# A nanobody against the hydrophobic face of ribosomal protein uL23

A phenylalanine at the end of a helix is the landmark of this site, lying between a helical patch and a stretch of loop. The target is large ribosomal subunit protein uL23 from Onion yellows phytoplasma, and the binder is a 112-residue nanobody. Every structure and binding effect here is computed by a prediction model, not measured.

Target sequence: MNKYYDLVKAPIITELTNKLIERQNKYTFKVAKTANKVEIKKALESIFQVKVLSVNTRNVLPQFKRKGKFEGYTSGYKKAICKVAPGQKIEILANE

Starting nanobody: EVQLVESGGGLVQAGGSLRLSCVASGITLSEVATAWYRQPPGNERDWVATIWAGMIALADSVKGRFTVSRDNAKNTLYLQMNSLEPEDTATYYCWDNNNKIWGQGTLVTVSS

Computed backbone of the complex, before any changes:
């Protein structure tokens, strides 16, 4: 099966990432730890039929968390910040 | 076996609205990329919208008039079409990009 759909997991939506969308047309995603920039670019262009101008990735390390009596580490993940061509947009589902 | 079944097509006057449904079986829509395409009479299929990983992209020709939503409990993808124009007349198809499966299509006819 086409591995592109395993590469991008979810949008990352925060106040800061929304500002990146509004100001720079940059979208932030949680992606597979094994994904590289070329794969991410190809996947987004193929699936959303947009032009991706650049992709920057960063590994987010596991972090220790305690909530009440429960302790553990978050899973690490890779973050991708993707610039989309001016005039093109990717909408985020409100009720996902 | 993966199946996609479109419904909701019909005849509508220009300026009207219509909501299409695509019910999936054999897959979970939230886990795959799906899309709406349309094929005007005598023409090739044109991309309309894509939904994947909580994200939507719309073709420029339908922005502001069409919206996409998904009901995960019903495993159903929707296309809400407003302000319909005769140029929107086409057979509308749901597409599963992961499995390369088309639905049967639902005809939308917009009269002037």

Numbering is sequential along each chain, with no antibody scheme. That phenylalanine is target Phe48, and the nanobody initially covers it mostly with CDR2, while CDR3 rests on target Tyr5. Each round mutates the baseline, meaning the best nanobody so far, which changes only when a variant beats it.

## CDR2 and CDR3 around the helical patch

Round 1 pairs W52L with N97F. Binder Trp52 lies against target Tyr5, Val8, Ile47 and Phe48, while Asn97 packs and hydrogen-bonds with Tyr5. The variant is predicted to gain affinity and becomes the baseline. Leu52 keeps those neighbours except Tyr5, and Phe97 spans Tyr5 and Ile47. Binder Ile51 loses its packing on target Leu93, and binder Arg70 its salt bridge to Glu96. Better hydrophobic cover may outweigh the lost polar contacts, though neither mutation can claim the credit alone.

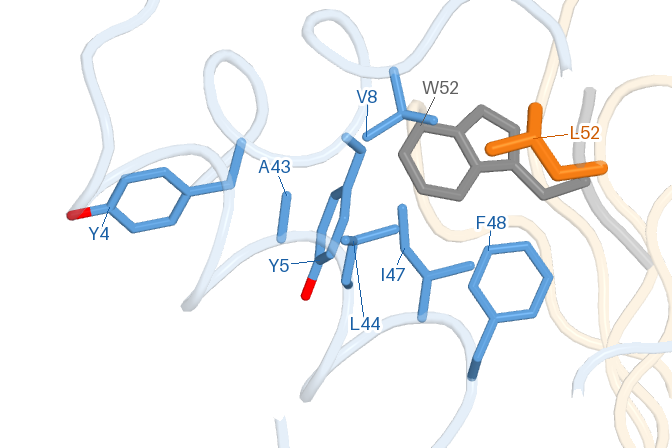
W52L near target Tyr5, Val8, Ile47 and Phe48, with the old side chain gray, the new one orange and target residues blue. These views use one predicted model apiece and draw its polar contacts as dashes; the discussion ignores those that don't recur across predictions.

Round 2 tries I51N, where the binder's isoleucine now only grazes target Leu93. Under this mutation, predicted affinity goes down. Asn51 grazes Leu93 too, so the contacts don't explain the drop. Perhaps isoleucine helps support CDR2 from within the nanobody.

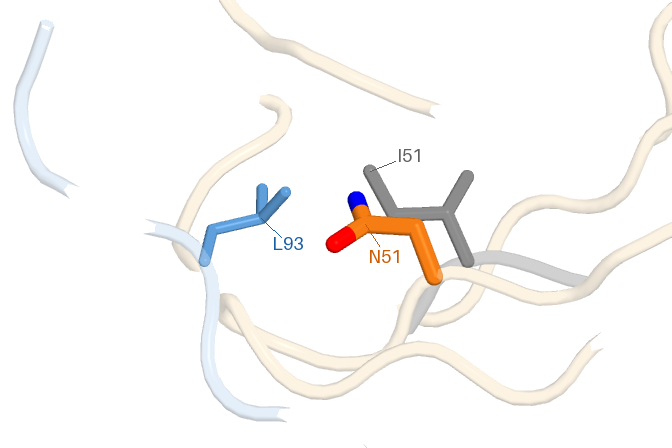
I51N beside target Leu93.

Round 3 is A57N, at a binder alanine resting on target Phe48. Relative to the baseline, it makes the modelled interaction stronger, so it is carried forward. Asn57 keeps the packing and adds a hydrogen bond to the Phe48 backbone, while binder Ala33 settles against target Ile47. The short amide probably suits the end of a helix, where backbone groups often lack partners.

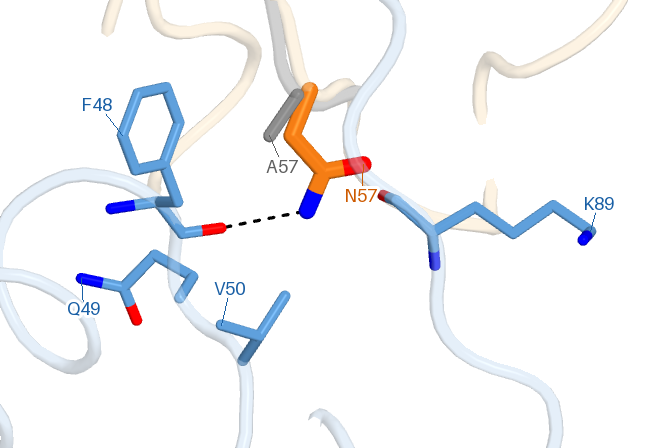
A57N with target Phe48, Gln49, Val50 and Lys89.

## The CDR2 turn and the CDR3 flank

Round 4 combines A53L, G54S and N98F. Binder Ala53 skims target Lys9, Ala10, Pro11 and Glu96, Gly54 shares a backbone hydrogen bond with Leu93, and Asn98 hydrogen-bonds to Asp6. Placed in the baseline, the trio shifts predicted binding unfavorably. Leu53 reaches Ala10 and Ser54 keeps the backbone bond, while Phe98 packs on Tyr5 and Asp6. Trading an aspartate's hydrogen-bond partner for a nonpolar ring is one plausible cost.

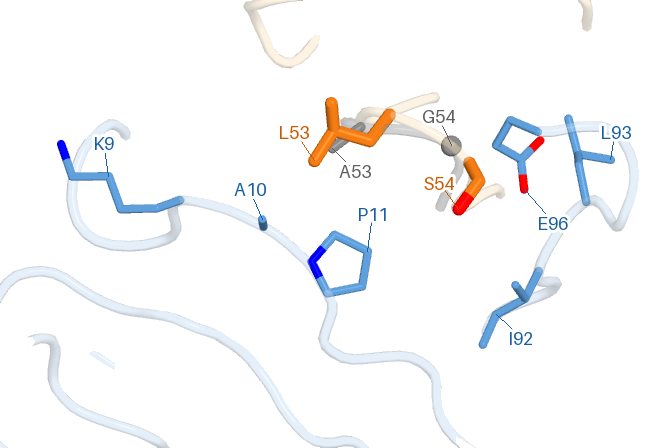
G54S and A53L near target Lys9, Ala10, Pro11 and Leu93.

Round 5 brings M55F and F97L. Binder Met55 nestles among target Ala10, Pro11, Phe29, Phe48 and Ile90, and Phe97 covers Tyr5 and Ile47. The takeaway is that predicted binding deteriorates sharply. Phe55 gives up Ala10 but reaches Ile13 and Ile92, Leu97 keeps both partners, and binder Thr50 comes off Phe48. A rigid ring may fit the pocket less well than flexible methionine, although the smaller residue at 97 could also contribute.

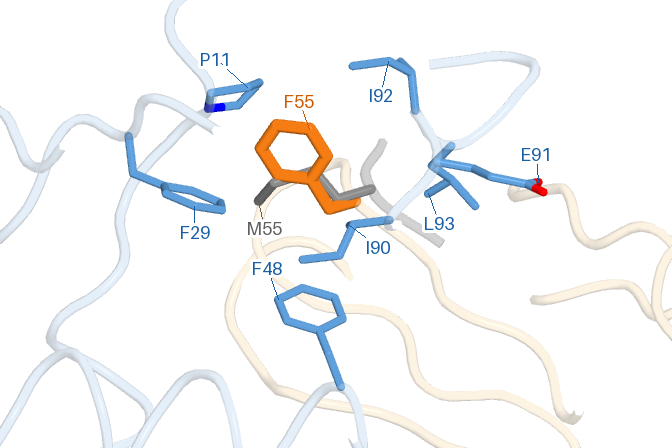
M55F among target Pro11, Phe29, Phe48, Ile90 and Ile92.

Round 6 tests F97W alone, enlarging the binder ring that sits on target Tyr5 and Ile47. This variant is predicted to be a worse binder than the baseline. Trp97 keeps both contacts and adds target Ser46, so nothing obvious is lost. The indole may simply be too bulky to sit as well.

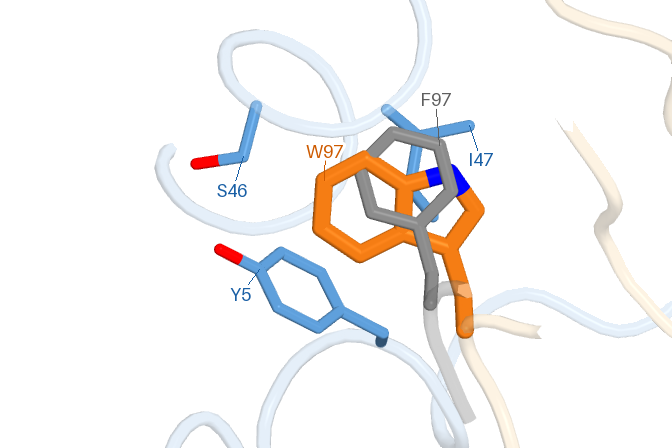
F97W against target Tyr5, Ser46 and Ile47.

## The backbone contacts and the Tyr5 side

Round 7 joins T50I and I56P. Binder Thr50 packs on target Ile47 and Phe48 and hydrogen-bonds to the Ile47 backbone. Ile56 touches Leu93 and bonds backbone to backbone with Glu91. The variant is expected to lose a great deal of affinity. No reliable complex emerges, leaving only chemistry to go on: isoleucine lacks threonine's hydroxyl, and proline lacks a backbone NH, so both hydrogen bonds are at risk.

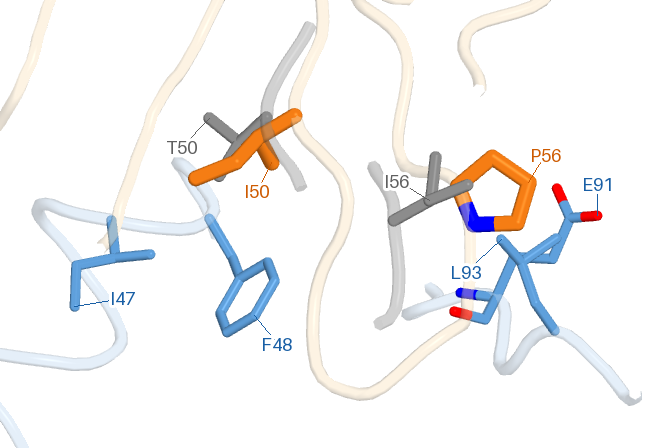
T50I and I56P laid onto the earlier design's pose, with target Ile47, Phe48, Glu91 and Leu93.

Round 8 makes A53N, I56L and F97L. Binder Ala53 is only loosely near target Lys9 and Pro11, Ile56 engages Glu91 and Leu93, and Phe97 lies on Tyr5 and Ile47. Under these mutations, computed affinity falls. Asn53 hydrogen-bonds to the Lys9 backbone and Leu56 keeps the Glu91 bond, but Leu97 leaves Tyr5 and hardly reaches Ile47. Binder Ala33 and Thr50 also lose packing on Ile47 and Phe48, respectively. Thinner cover of the helical patch likely outweighs the new bond.

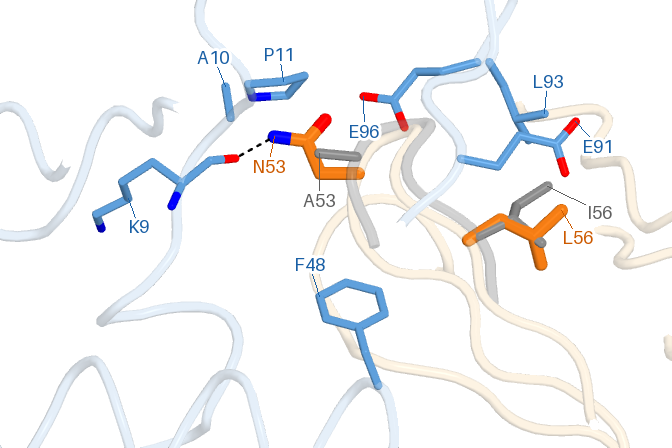
I56L and A53N near target Lys9, Pro11, Glu91 and Leu93.

Round 9 uses F97I and N98I, replacing the binder's ring on target Tyr5 and Ile47 and its amide bonded to Asp6. Relative to the baseline, the predicted interaction is much weaker. Both isoleucines pack on Tyr5, the Asp6 bond disappears, and neither position 97 nor binder Ala33 packs on Ile47 any longer. The branched side chains seem to replace neither the ring's reach nor the amide's polarity.

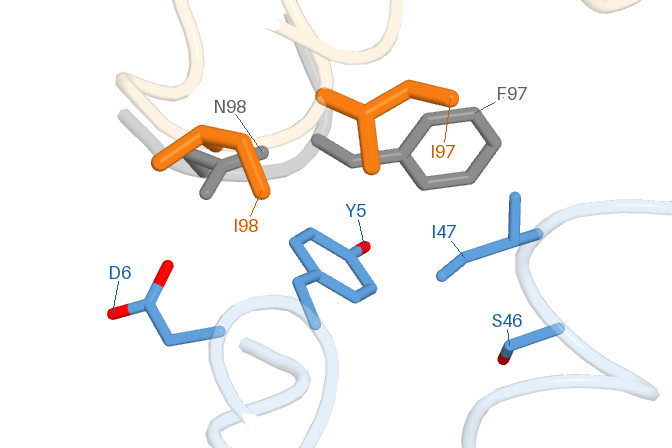
F97I and N98I with target Tyr5, Asp6, Ser46 and Ile47.

Round 10 groups L52I, M55L and F97P. Binder Leu52 touches target Val8, Ile47 and Phe48, Met55 occupies the pocket by Pro11 and Phe29, and Phe97 covers Tyr5 and Ile47. Together they shift predicted binding very unfavorably. The model finds no convincing way to dock this variant. Altered branching could spoil the CDR2 fit, or proline could distort CDR3, but the causes can't be separated.

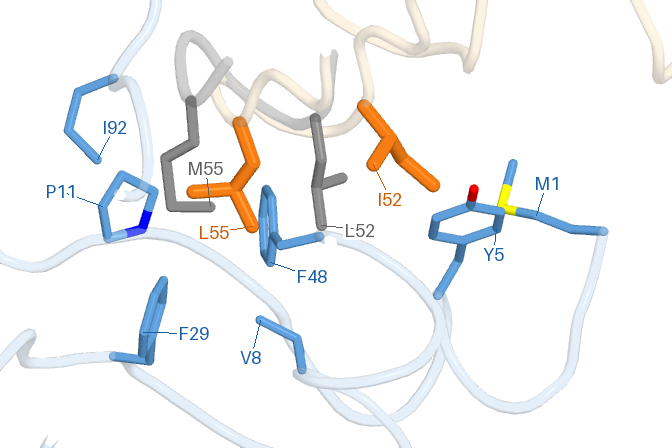
M55L and L52I near target Val8, Pro11, Phe29 and Phe48.

Round 11 couples A53E with I56P. Binder Ala53 brushes target Lys9 through Pro11 and Glu96, while Ile56 has its backbone bond to Glu91 and packs on Leu93. Here the verdict is that predicted binding deteriorates badly. The placement is again uncertain. Proline at 56, shared with round 7, is the natural suspect, though a glutamate near Glu96 might add repulsion.

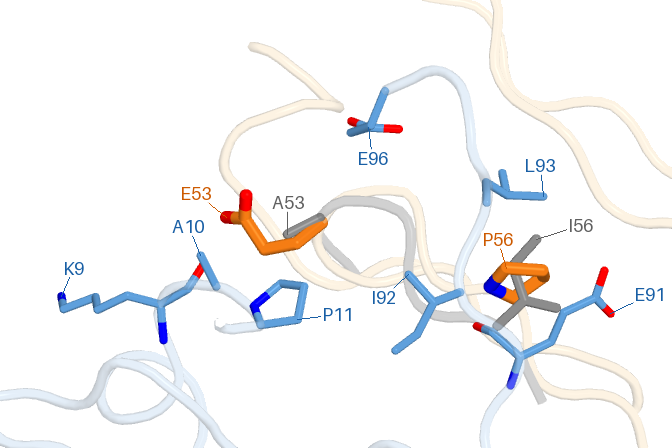
A53E and I56P laid onto the earlier design's pose, with target Lys9, Pro11, Glu91 and Glu96.

Round 12 combines F97W, at the binder ring on target Tyr5 and Ile47, with K100N, at a lysine touching target Asn2. The variant is modelled as a far worse binder than the baseline. Trp97 leaves Tyr5, contacts Asn2, Tyr4 and Ile47, and packs and hydrogen-bonds with Ser46. Asn100 holds no lasting contact, binder Asn98 loses its Asp6 bond, and Thr50 slips off Phe48. Since F97W alone costs less, K100N appears to compound the damage, perhaps by letting CDR3 shift.

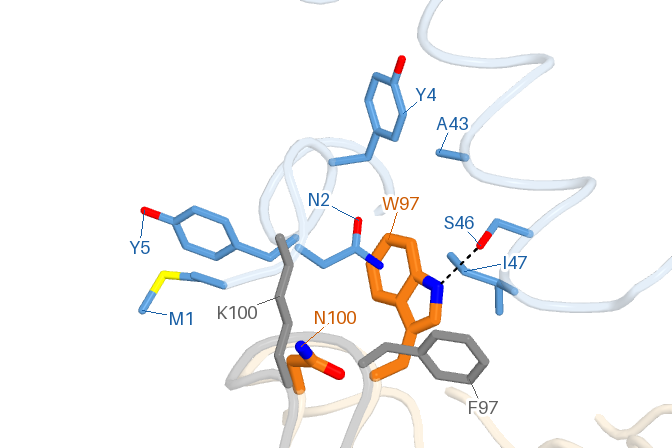
F97W and K100N near target Asn2, Tyr4, Tyr5, Ser46 and Ile47.

## CDR2 between Phe48 and the Glu91 loop

Round 13 is I56Y, at the binder residue that bonds to target Glu91 and leans on Leu93. The variant is predicted to roughly keep the baseline's affinity and is not adopted. Tyr56 retains the backbone bond and spreads across Glu91, Ile92 and Leu93. Binder Ile51, Ala53 and Met55 also gain packing, on target Leu93, Pro11 and Tyr27 respectively. The position evidently has room for a ring, but the extra contact brings no clear benefit.

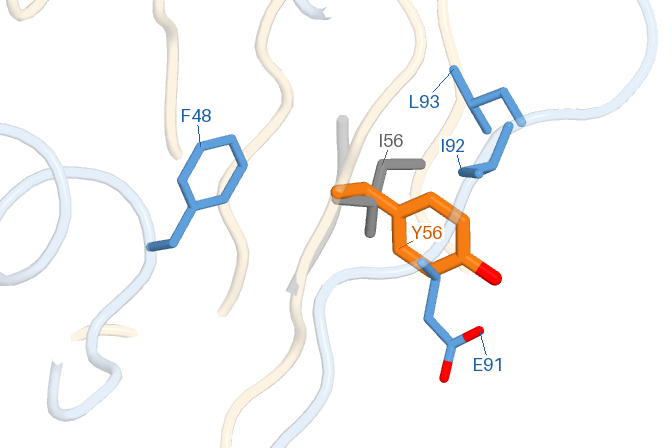
I56Y along target Glu91, Ile92 and Leu93.

Round 14 pairs T50W with A53V. Binder Thr50 sits on target Ile47 and Phe48, bonded to the Ile47 backbone, and Ala53 lightly touches the Pro11 region. Under this pair, expected affinity plunges. No trustworthy pose is available to inspect. As in round 7, the hydroxyl at 50 is gone, and tryptophan may also crowd the helix. Valine's share is unknown.

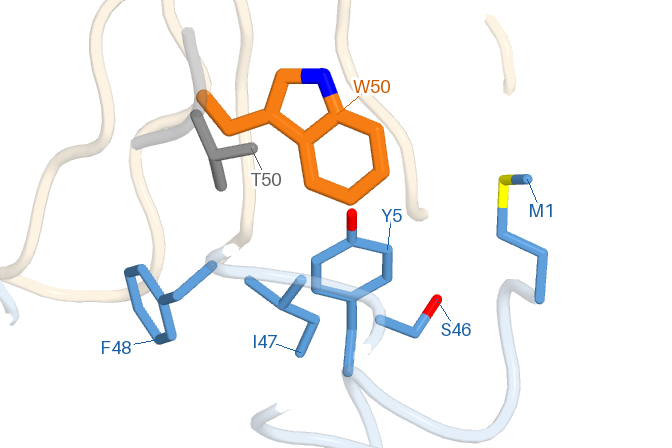
T50W near target Tyr5, Ser46, Ile47 and Phe48.

Round 15 tries M55W alone, in the target pocket lined by Ala10, Pro11, Phe29, Phe48 and Ile90. Relative to the baseline, it makes the predicted interaction far weaker. Trp55 loses Ala10 but extends to Ile13, Ile21, Tyr27, Glu91 and Ile92. Touching more is not the same as fitting better: as with Phe55, the pocket may accommodate a rigid ring poorly.

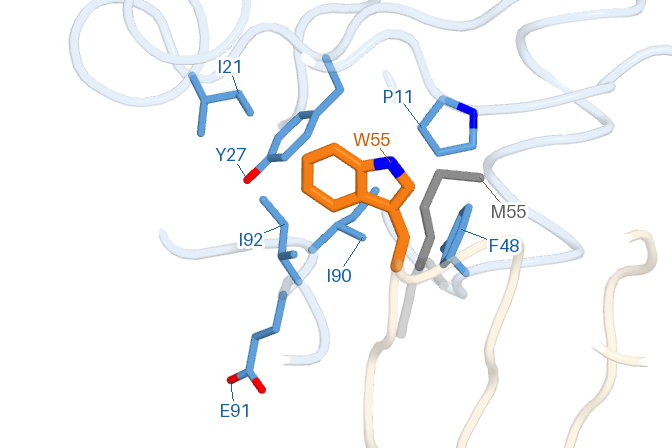
M55W among target Pro11, Ile21, Tyr27, Phe48 and Ile90.

Round 16 combines A53G, G54L and I56Y. Binder Ala53 skims the target's Pro11 region, Gly54 has its backbone bond to Leu93, and Ile56 engages Glu91 and Leu93. Placed in the baseline, these shift predicted binding favorably, and all three are kept. Leu54 preserves the backbone bond while packing on Ile13 and Leu93, and Tyr56 lies as in round 13. Binder Leu52 trades target Val8 for Pro11, and Met55 reaches Ile13. Because I56Y alone is about neutral, the gain probably involves the other mutations, with leucine adding hydrophobic cover and the barely touching Gly53 perhaps freeing the turn.

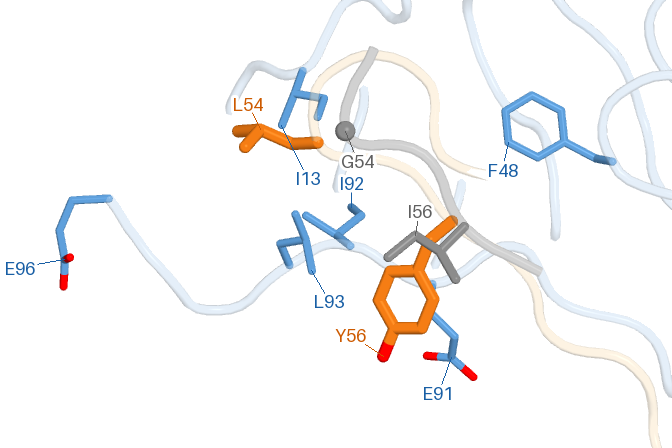
I56Y and G54L with target Ile13, Glu91, Ile92 and Leu93.

## The whole interface

The round 16 design is the best overall, carrying W52L, A53G, G54L, I56Y, A57N and N97F. Its modelled interface is confident, and it is predicted to bind far better than the starting nanobody.

Final nanobody: EVQLVESGGGLVQAGGSLRLSCVASGITLSEVATAWYRQPPGNERDWVATILGLMYNLADSVKGRFTVSRDNAKNTLYLQMNSLEPEDTATYYCWDFNNKIWGQGTLVTVSS

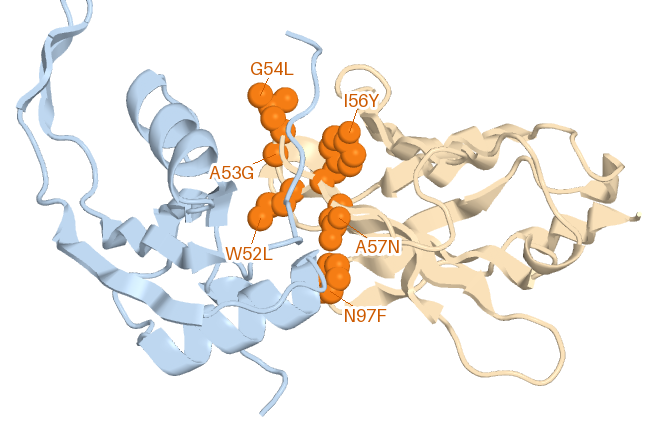
The final complex, with the target pale blue, the binder pale orange and side chains that differ from the start as orange spheres.

The predictions favor closely fitted hydrophobic side chains held by hydrogen bonds to the target's backbone. On the binder, that means flexible Met55 in the pocket around target Pro11, Phe29 and Phe48, Leu52 beside it, and Phe97 across target Tyr5 and Ile47. Small polar Thr50 and Asn57 meet the backbone of target Ile47 and Phe48. Binder positions 54 and 56 pair with the backbone of target Leu93 and Glu91, with leucine favored at 54 alongside Gly53, and isoleucine or tyrosine acceptable at 56.

The clearest things to avoid are tryptophan at binder positions 55 or 97 and asparagine at 51. Proline at 56, replacing Thr50, Asn98 or Lys100, aliphatic residues at 97 and anything larger than alanine at 53 also fare poorly in the predictions, though only in combination with other mutations.